# A nanobody against a bacterial phosphoesterase

The starting design was a 124-residue nanobody (VHH), modelled against a bacterial phosphoesterase sequence that may be one domain of a larger protein. All structures and outcomes here come from a model's predictions of the interface, and none was measured in a laboratory. Residues are numbered sequentially along each chain, not by an antibody convention.

Target sequence: MTRIGLISDTHGLLRPQALAALAGCAHIVHAGDIGDPAILDALARIAPVSAVRGNNDREPWAENVPEQLGFKVAGLRVHLLHEIAHLRLESLSPKPQVVIYGHSHKPLVERRDGLLYVNPGSAGPRRFRLPVSVAELLVDESGAPSARIIELVSD

Starting design: QVQLQESGGGLVQAGGSLRLSCAASGRTSSILTMGWFRQAPGKEREFVAAVHWDGDSTYYADSVKGRFTISRDNAKNTVFLQMNSLKPEDTAVYYCAGSRILAGRGRESFYSYWGKGTQVTVSS

Here is the predicted structure of the unmutated complex.
Amino acid sequence: MTRIGLISDTHGLLRPQALAALAGCAHIVHAGDIGDPAILDALARIAPVSAVRGNNDREPWAENVPEQLGFKVAGLRVHLLHEIAHLRLESLSPKPQVVIYGHSHKPLVERRDGLLYVNPGSAGPRRFRLPVSVAELLVDESGAPSARIIELVSD
Amino acid sequence: QVQLQESGGGLVQAGGSLRLSCAASGRTSSILTMGWFRQAPGKEREFVAAVHWDGDSTYYADSVKGRFTISRDNAKNTVFLQMNSLKPEDTAVYYCAGSRILAGRGRESFYSYWGKGTQVTVSS
Repeated sequence: MTRIGLISDTHGLLRPQALAALAGCAHIVHAGDIGDPAILDALARIAPVSAVRGNNDREPWAENVPEQLGFKVAGLRVHLLHEIAHLRLESLSPKPQVVIYGHSHKPLVERRDGLLYVNPGSAGPRRFRLPVSVAELLVDESGAPSARIIELVSD
Repeated sequence: QVQLQESGGGLVQAGGSLRLSCAASGRTSSILTMGWFRQAPGKEREFVAAVHWDGDSTYYADSVKGRFTISRDNAKNTVFLQMNSLKPEDTAVYYCAGSRILAGRGRESFYSYWGKGTQVTVSS
């Protein structure tokens, strides 16, 4: 069982609870609106990191972070972008098995047309009535992916 | 424990070409981006080029676009920098660097692993 940590919308805040939840992951994925490049440095101390920039990542350091990213992890083809509305699935070859995104701050795990879609929610400052969360992608010995949302703050 | 070793530096006349190599050894599975930086005497180290380890995405500093090409040989954990149309201004120590971040192309602080550097001297 391989654990892949999913985090998004940190907006400059990296909570101790997020670090604890991501500990022991083989890889970490940041789906954008990072807010501070030091967050990527801190996550990289835990595990290798794949990251994209979000709509609020506009400072010069963010030019070093792509808007979308395709990569393999644990044998899976993953496509990563901040805003799901920008996904052009028909243009991707080979097709991804997992799509990871953020932006809405709304955690979601969904299967559609043979693909697994995951929004880990926001790990940053709490916004309105949305939870504060990360997620994990779990890959079993057969290579089958599943995901779950991990809430960080209940109060 | 990642070790990076550059080779292929040397003296070349302006307009000439040179090919740098960087071999990665150790726990290379943690390296997601390989890049080249350079430092001329009296100047700050600057980004040259980067390539993602698992993908074909490549990035270049404006000063080298069209003249330099970064490539990789995954079978040997090796990254190359083909430098064409060399100018005296390209004279520098060239460093291979590795990052645990797929997003760490041009920002030096994103790179955790560094080679010792290889000297490139371009004479007029």

The nanobody sat on the target mainly through CDR3. Its Arg100 and Leu102 made backbone hydrogen bonds with Val49 on a target strand, and the Leu102 side chain lay against the target's Ser50, Leu69 and Phe71. Binder Ile101 rested on Leu40 and Ala44 of a target helix, with binder Phe110 nearby on Pro37 and Leu40. Further along CDR3, Arg105, Gly106 and Arg107 gathered around target Asn64. From CDR1, Leu32 reached the target's His27, Pro48 and Val49.

Each step made substitutions in the working design, meaning the best so far, and was compared with it.

Step 1. With Asp54→Asn/Arg107→Tyr, computed binding went up. In CDR2, Asp54 had made no lasting contact, whereas Asn54 grazed target Lys72. In CDR3, Arg107 had lain against the target's Pro37, Trp61 and Asn64. Tyr107 lost Pro37 but kept the other two, including a backbone hydrogen bond to Asn64. An aromatic ring may suit the surface around Trp61 better than a flexible, charged chain, but neither substitution was tried alone, so the credit could not be divided. Both were carried forward.

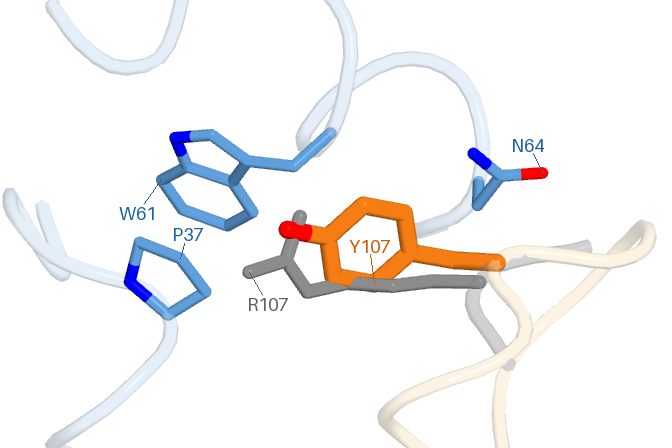
Arg107→Tyr beside target Pro37, Trp61 and Asn64, with the old side chain in gray, the new one in orange and the target's residues in blue. These views use one predicted model apiece and draw its polar contacts as dashes; the description keeps to bonds found in a majority of the models.

Step 2. His52→Ala was predicted to improve binding. This CDR2 histidine had only brushed target Leu69, and the alanine made no regular contact. The gains came elsewhere: binder Asn54 hydrogen-bonded to the backbone of target Gly70 and leaned on Phe71, while binder Ala103 met target Pro66. Removing a bulky ring that contributed little may have let its neighbours settle closer. Ala52 joined the working design.

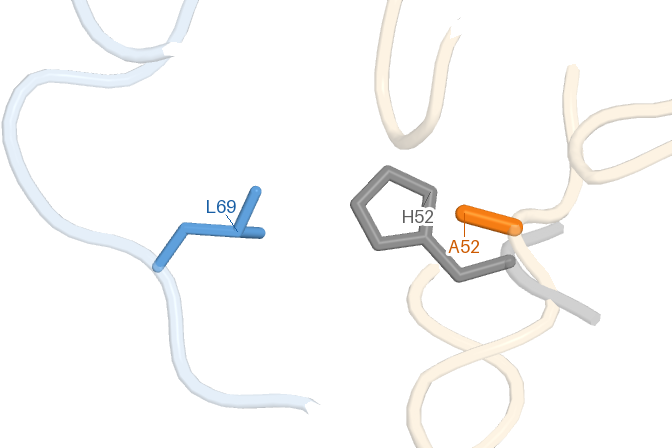
His52→Ala, shown with target Leu69.

Step 3. Phe110→Lys raised computed binding. The CDR3 phenylalanine had covered the target's Pro37, Leu40 and Val65, while the lysine had no consistent partner. Binder Leu32 regained its contacts with target His27 and Val49, and binder Asn54 now bonded to the backbone of target Lys72, although the contacts gained in step 2 were lost. In the resulting model, binder Tyr107 lay across Pro37, Leu40, Trp61 and Val65, so the two rings may have been competing for one hydrophobic patch. Lys110 was kept, alongside Ala52, Asn54 and Tyr107.

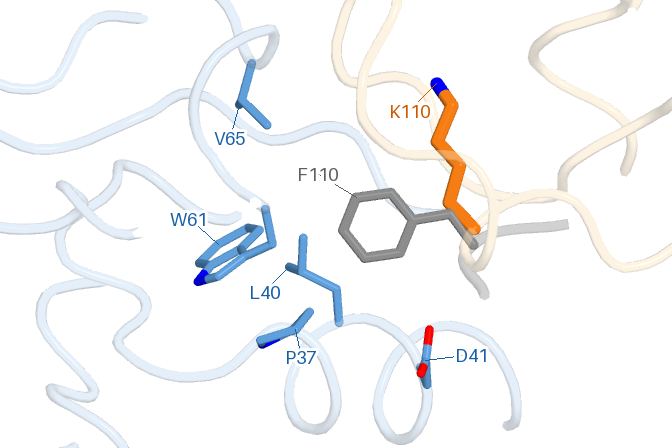
Phe110→Lys, with target Pro37, Leu40, Asp41, Trp61 and Val65.

Step 4. Computed binding went down sharply with Ala103→Pro/Tyr107→Pro. In CDR3, Pro103 pressed against the target's Val65 and Pro66, which the alanine had only skimmed. Pro107, however, gave up the tyrosine's whole hydrophobic patch for a faint touch on target Asn64, and binder Gly106 lost its backbone hydrogen bond to that residue. Binder Lys110 gained a salt bridge to target Asp41 and a hydrogen bond to the Pro37 backbone, which evidently did not compensate. Two prolines may also have stiffened the loop into an unsuitable shape. The pair was dropped.

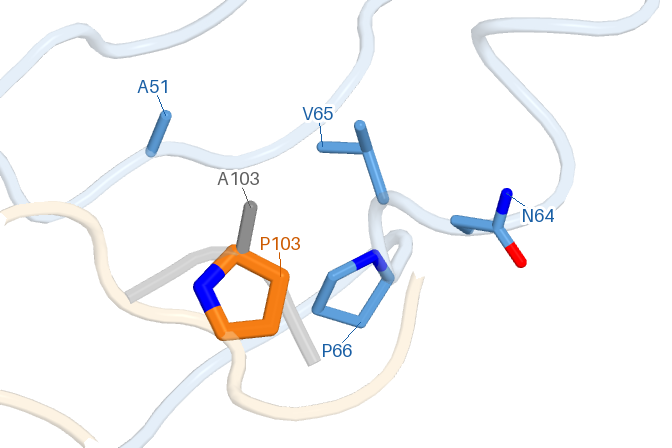
Ala103→Pro, with target Ala51, Asn64, Val65 and Pro66.

Step 5. Arg100→Val left computed binding about the same. The arginine had hydrogen-bonded to the backbone of target Ala44 and rested on Pro48. Valine did neither, and binder Tyr107 slipped off target Val65, but the backbone bond from position 100 to target Val49 survived. This suggested that the main chain mattered more here than the side chain. The working design retained Arg100.

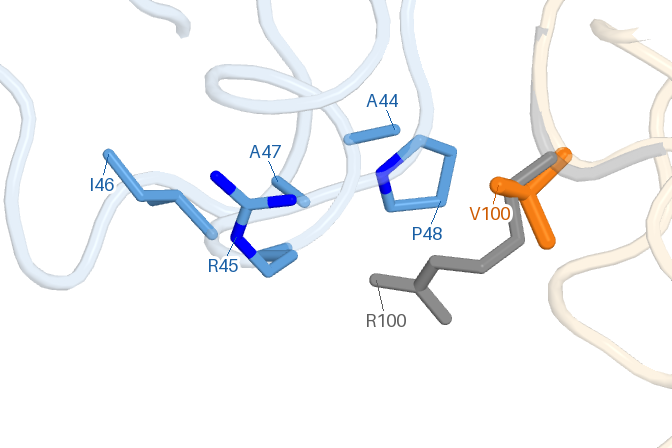
Arg100→Val beside the target stretch from Ala44 to Pro48.

Step 6. Asn54→Trp/Leu102→Ser was predicted to impair binding severely. Trp54 traded the hydrogen bond to target Lys72 for side-chain contact with Phe71 and Lys72. Ser102 still bonded to the target's Val49 and Ala51 and touched Ser50, but no longer reached Leu69 or Phe71. Binder Gly106 lost its bond to target Asn64, and binder Tyr107 left Pro37 and Leu40, while the Lys110 salt bridge to target Asp41 appeared again. Losing the leucine's hydrophobic contacts was a plausible cause, though this step could not separate the two substitutions. Neither was kept.

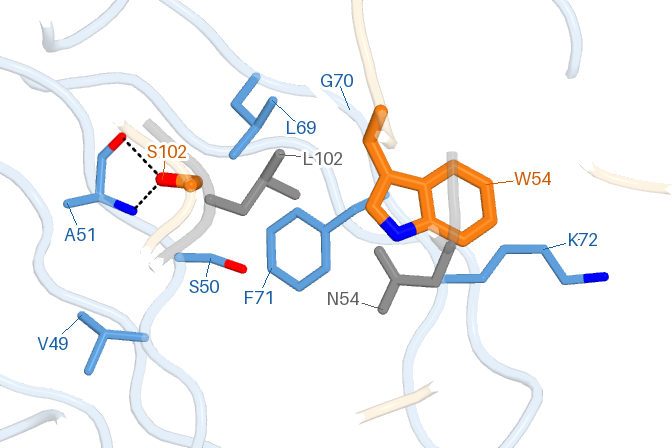
Leu102→Ser and Asn54→Trp, with target Val49 to Ala51 and Leu69 to Lys72.

Step 7. After Ile101→Leu/Gly106→Lys, computed binding fell steeply. Ile101 had sat on the target's Leu40 and Ala44, and Gly106 had paired its backbone with target Asn64. The variant could not be placed reliably on the target, so there were no new contacts to interpret. Leucine branches differently from isoleucine, and lysine adds bulk and charge where there had been no side chain, so either could have disturbed CDR3. Both were discarded.

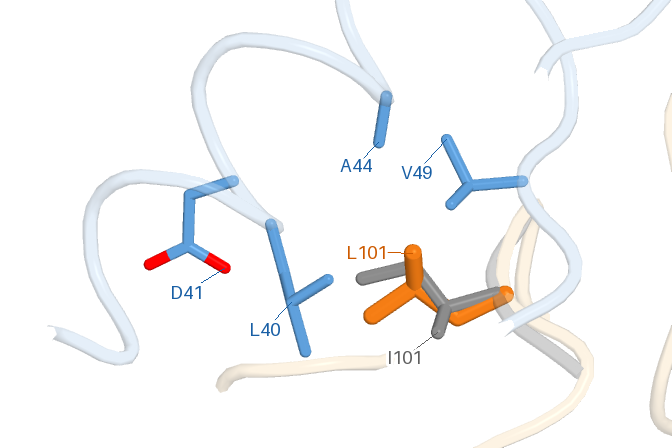
Ile101→Leu, with target Leu40, Asp41, Ala44 and Val49.

Step 8. Tyr107→Pro, this time alone, lowered computed binding. In place of the tyrosine's broad contact with the target's Pro37, Leu40, Trp61 and Val65, proline made only glancing contact with Trp61, Asn64 and Val65. New contacts from binder Arg100, Ala103 and Lys110 did not make up the difference. The patch appeared to need a larger side chain, and Tyr107 stayed. Because the fall was smaller than in step 4, Pro103 had probably added to the damage there.

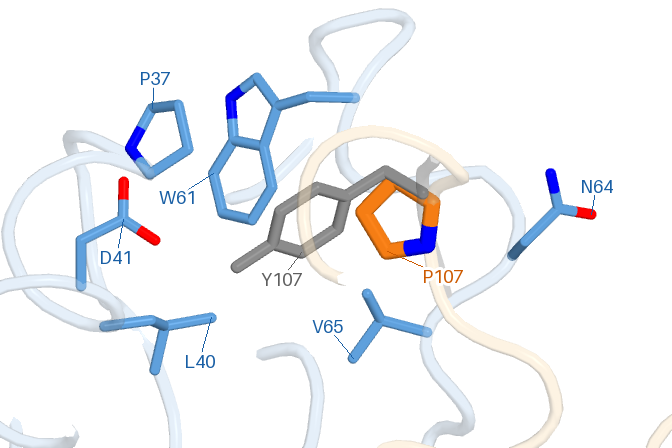
Tyr107→Pro, with target Pro37, Leu40, Asp41, Trp61, Asn64 and Val65.

Step 9. Leu32→Phe was predicted to impair binding. The new CDR1 ring met the same target residues as the leucine, His27, Pro48 and Val49, and binder Ala103 even gained a contact with target Ala51. The contacts therefore did not explain the decline, though a larger, flatter side chain may have fitted less comfortably. Leu32 was retained.

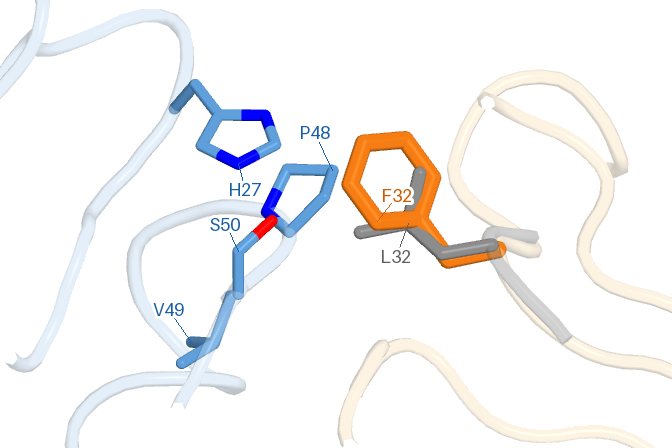
Leu32→Phe beside target His27, Pro48, Val49 and Ser50.

Step 10. Asn54→Arg/Arg105→Leu brought a large drop in computed binding. Asn54 had bonded to the backbone of target Lys72, and Arg105 had lain against target Asn64, but the variant had no dependable binding arrangement to compare with these. An arginine near Lys72 could meet charge repulsion, and a leucine might suit the polar Asn64 poorly. Neither explanation could be checked, and the working design was unchanged.

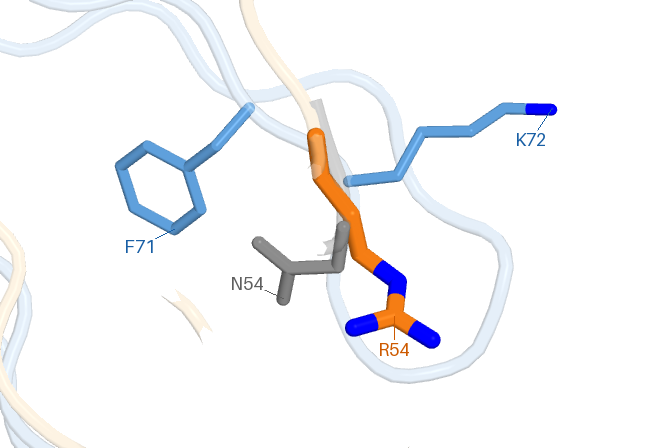
Asn54→Arg, with target Phe71 and Lys72.

Step 11. With Gly106→Ser, computed binding went far down. The glycine's backbone hydrogen bond to target Asn64 disappeared, and serine found no stable contact in its place. Binder Asn54 also lost target Lys72, and binder Leu102 lost Phe71, while Lys110 again paired with target Asp41. Such wide effects from a small side chain suggested that the loop needed either the backbone angles glycine allows or the space it leaves. By extension, Lys106 might have been enough to cause the result in step 7. The glycine stayed.

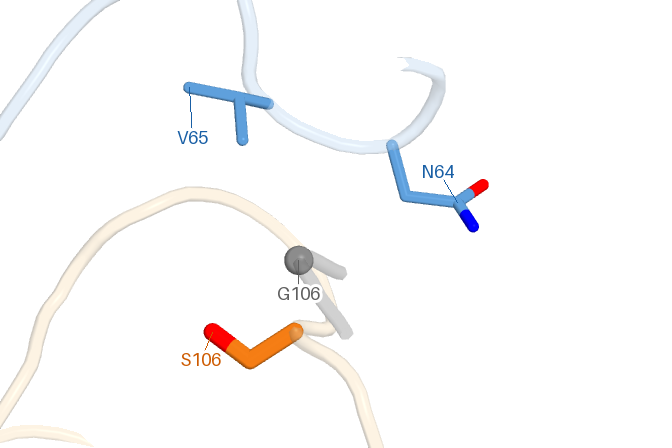
Gly106→Ser next to target Asn64 and Val65.

Step 12. On its own, Leu102→Ser was predicted to impair binding greatly. As in step 6, serine kept hydrogen bonds to the target's Val49 and Ala51 but fell short of Leu69 and Phe71. Binder Asn54, Gly106 and Tyr107 lost their respective contacts with target Lys72, Asn64 and Leu40. The leucine thus seemed to be a hydrophobic anchor that steadied the rest of the interface, and it was retained. Its removal was sufficient for a loss like that of step 6, leaving the effect of Trp54 unknown.

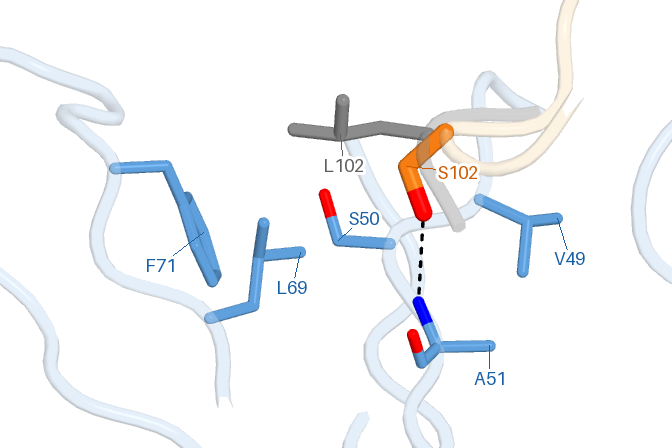
Leu102→Ser, with target Val49, Ser50, Ala51, Leu69 and Phe71.

Step 13. Gly104→Leu sent computed binding down heavily. This CDR3 glycine had only grazed the target's Asn64 and Pro66, and leucine merely brushed Asn64. Binder Ala103 gained target Leu69, and binder Arg105 bonded to the backbones of Glu63 and Asn64. Further away, however, binder Leu32 lost target His27 and Val49, and binder Asn54 lost Lys72. The added side chain may have reshaped the loop and tilted the nanobody off its CDR1 and CDR2 contacts. It was not carried forward.

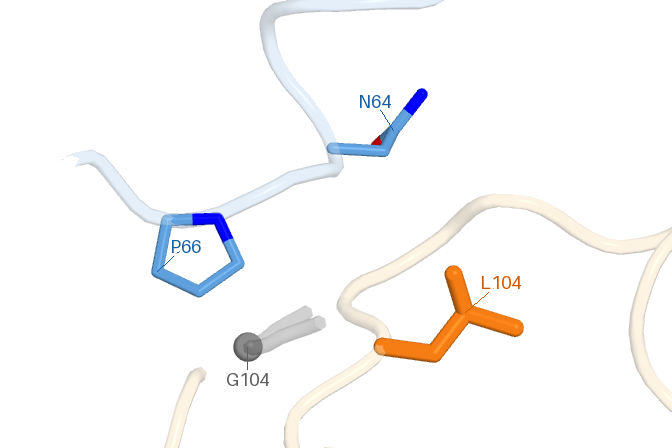
Gly104→Leu, with target Asn64 and Pro66.

Step 14. Computed binding was essentially unchanged by Arg100→Lys. Lysine preserved the hydrogen bonds to the backbones of target Ala44 and Val49, and rested on Ala44 instead of Pro48. Together with the valine in step 5, this pointed to a position that accepted different side chains while its backbone stayed paired. With no clear gain, Arg100 remained.

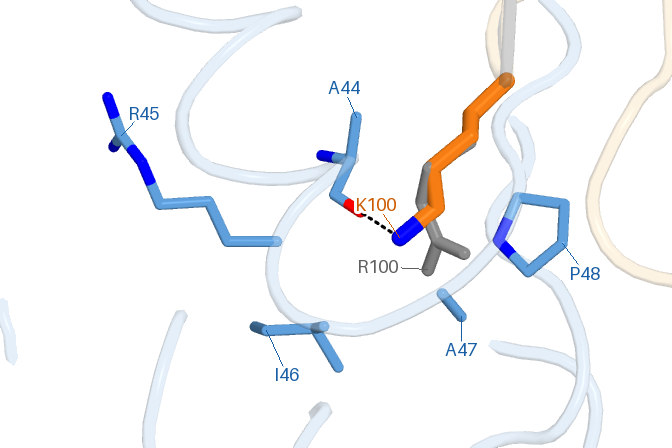
Arg100→Lys, with target Ala44, Arg45, Ile46, Ala47 and Pro48.

Step 15. Tyr59→Leu/Arg100→Asp was predicted to impair binding drastically. Tyr59 in CDR2 had made only marginal contact with target Leu69, while Arg100 had engaged the target's Ala44, Pro48 and Val49. The model gave no trustworthy placement for the variant. Since valine was tolerated at position 100, loss of positive charge alone was an unlikely cause. A negative charge near the backbone carbonyl of target Ala44 might have been unfavorable, or Tyr59 might have supported the binder's own structure. The two could not be told apart, and both were dropped.

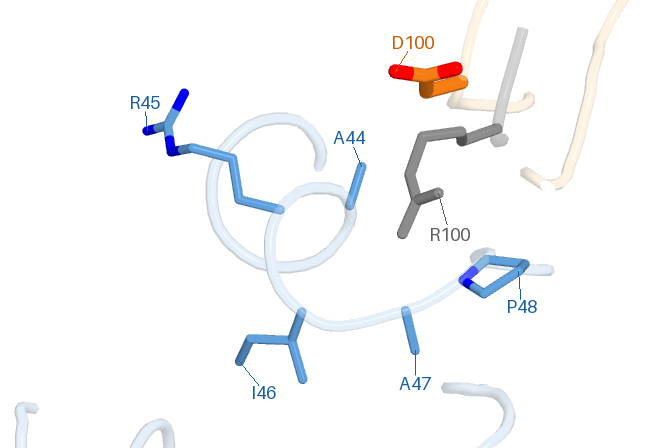
Arg100→Asp alongside target Ala44 through Pro48.

Step 16. Gly106→Tyr produced a steep fall in computed binding. The new ring reached the target's Leu40 and Val65, but the backbone bond to Asn64 was gone and binder Tyr107 lost Leu40. Binder Leu102 left target Phe71, binder Asn54 switched to a main-chain bond with target Lys72, and Lys110 once more paired with target Asp41. Small serine and large tyrosine had both fared poorly, which supported a need for glycine itself. Gly106 was retained.

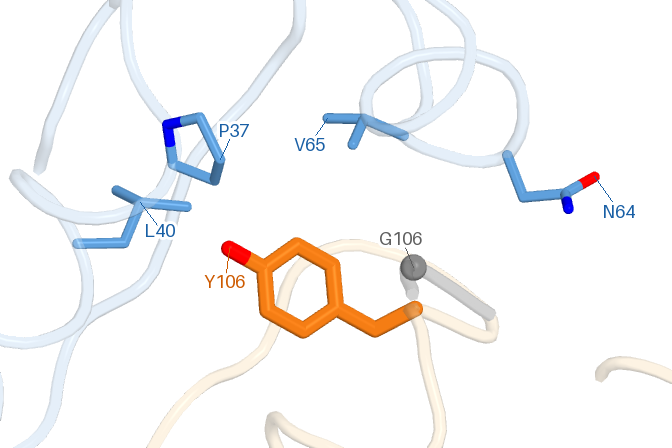
Gly106→Tyr, with target Pro37, Leu40, Asn64 and Val65.

The best design overall was the one reached in step 3, carrying His52→Ala/Asp54→Asn/Arg107→Tyr/Phe110→Lys. Its computed binding was far above that of the starting design, and its interface was predicted with confidence.

Final design: QVQLQESGGGLVQAGGSLRLSCAASGRTSSILTMGWFRQAPGKEREFVAAVAWNGDSTYYADSVKGRFTISRDNAKNTVFLQMNSLKPEDTAVYYCAGSRILAGRGYESKYSYWGKGTQVTVSS

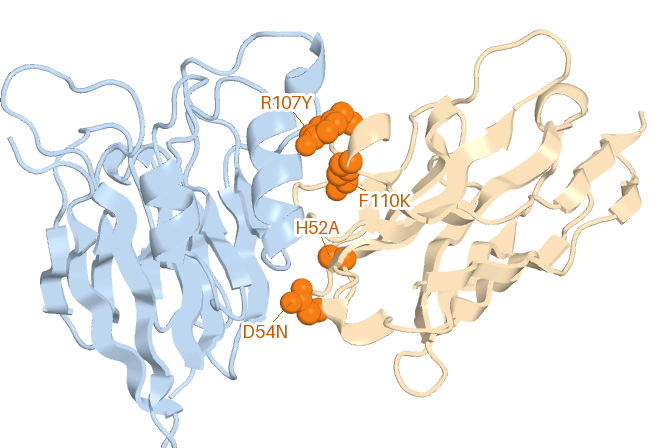
The whole final complex, with the target in pale blue, the binder in pale orange and the side chains that differ from the start as orange spheres.

The predictions favored a binder whose CDR3 backbone paired with the target's Val49 and Ala51 through positions 100 and 102, and with Asn64 through Gly106. Two side chains stood out: a hydrophobic leucine at 102 to reach target Leu69 and Phe71, and a broad aromatic at 107, here tyrosine, to cover Pro37, Leu40, Trp61 and Val65. Glycine was preferred at both 104 and 106, and leucine over phenylalanine at 32. Position 100 accepted arginine, lysine or valine. Binder Ile101 on the target helix, Asn54 at target Lys72 and Arg105 at target Asn64 completed the interface, although none was varied alone.

The predictions also favored less crowding beside these contacts, with alanine at 52 and lysine in place of a second aromatic at 110. They weighed against serine at 102, proline at 107 and added side chains on either glycine. New contacts were a poor guide by themselves: the salt bridge from binder Lys110 to target Asp41 appeared only in variants with much weaker computed binding. What the models favored was keeping the backbone pairing and both hydrophobic patches engaged together.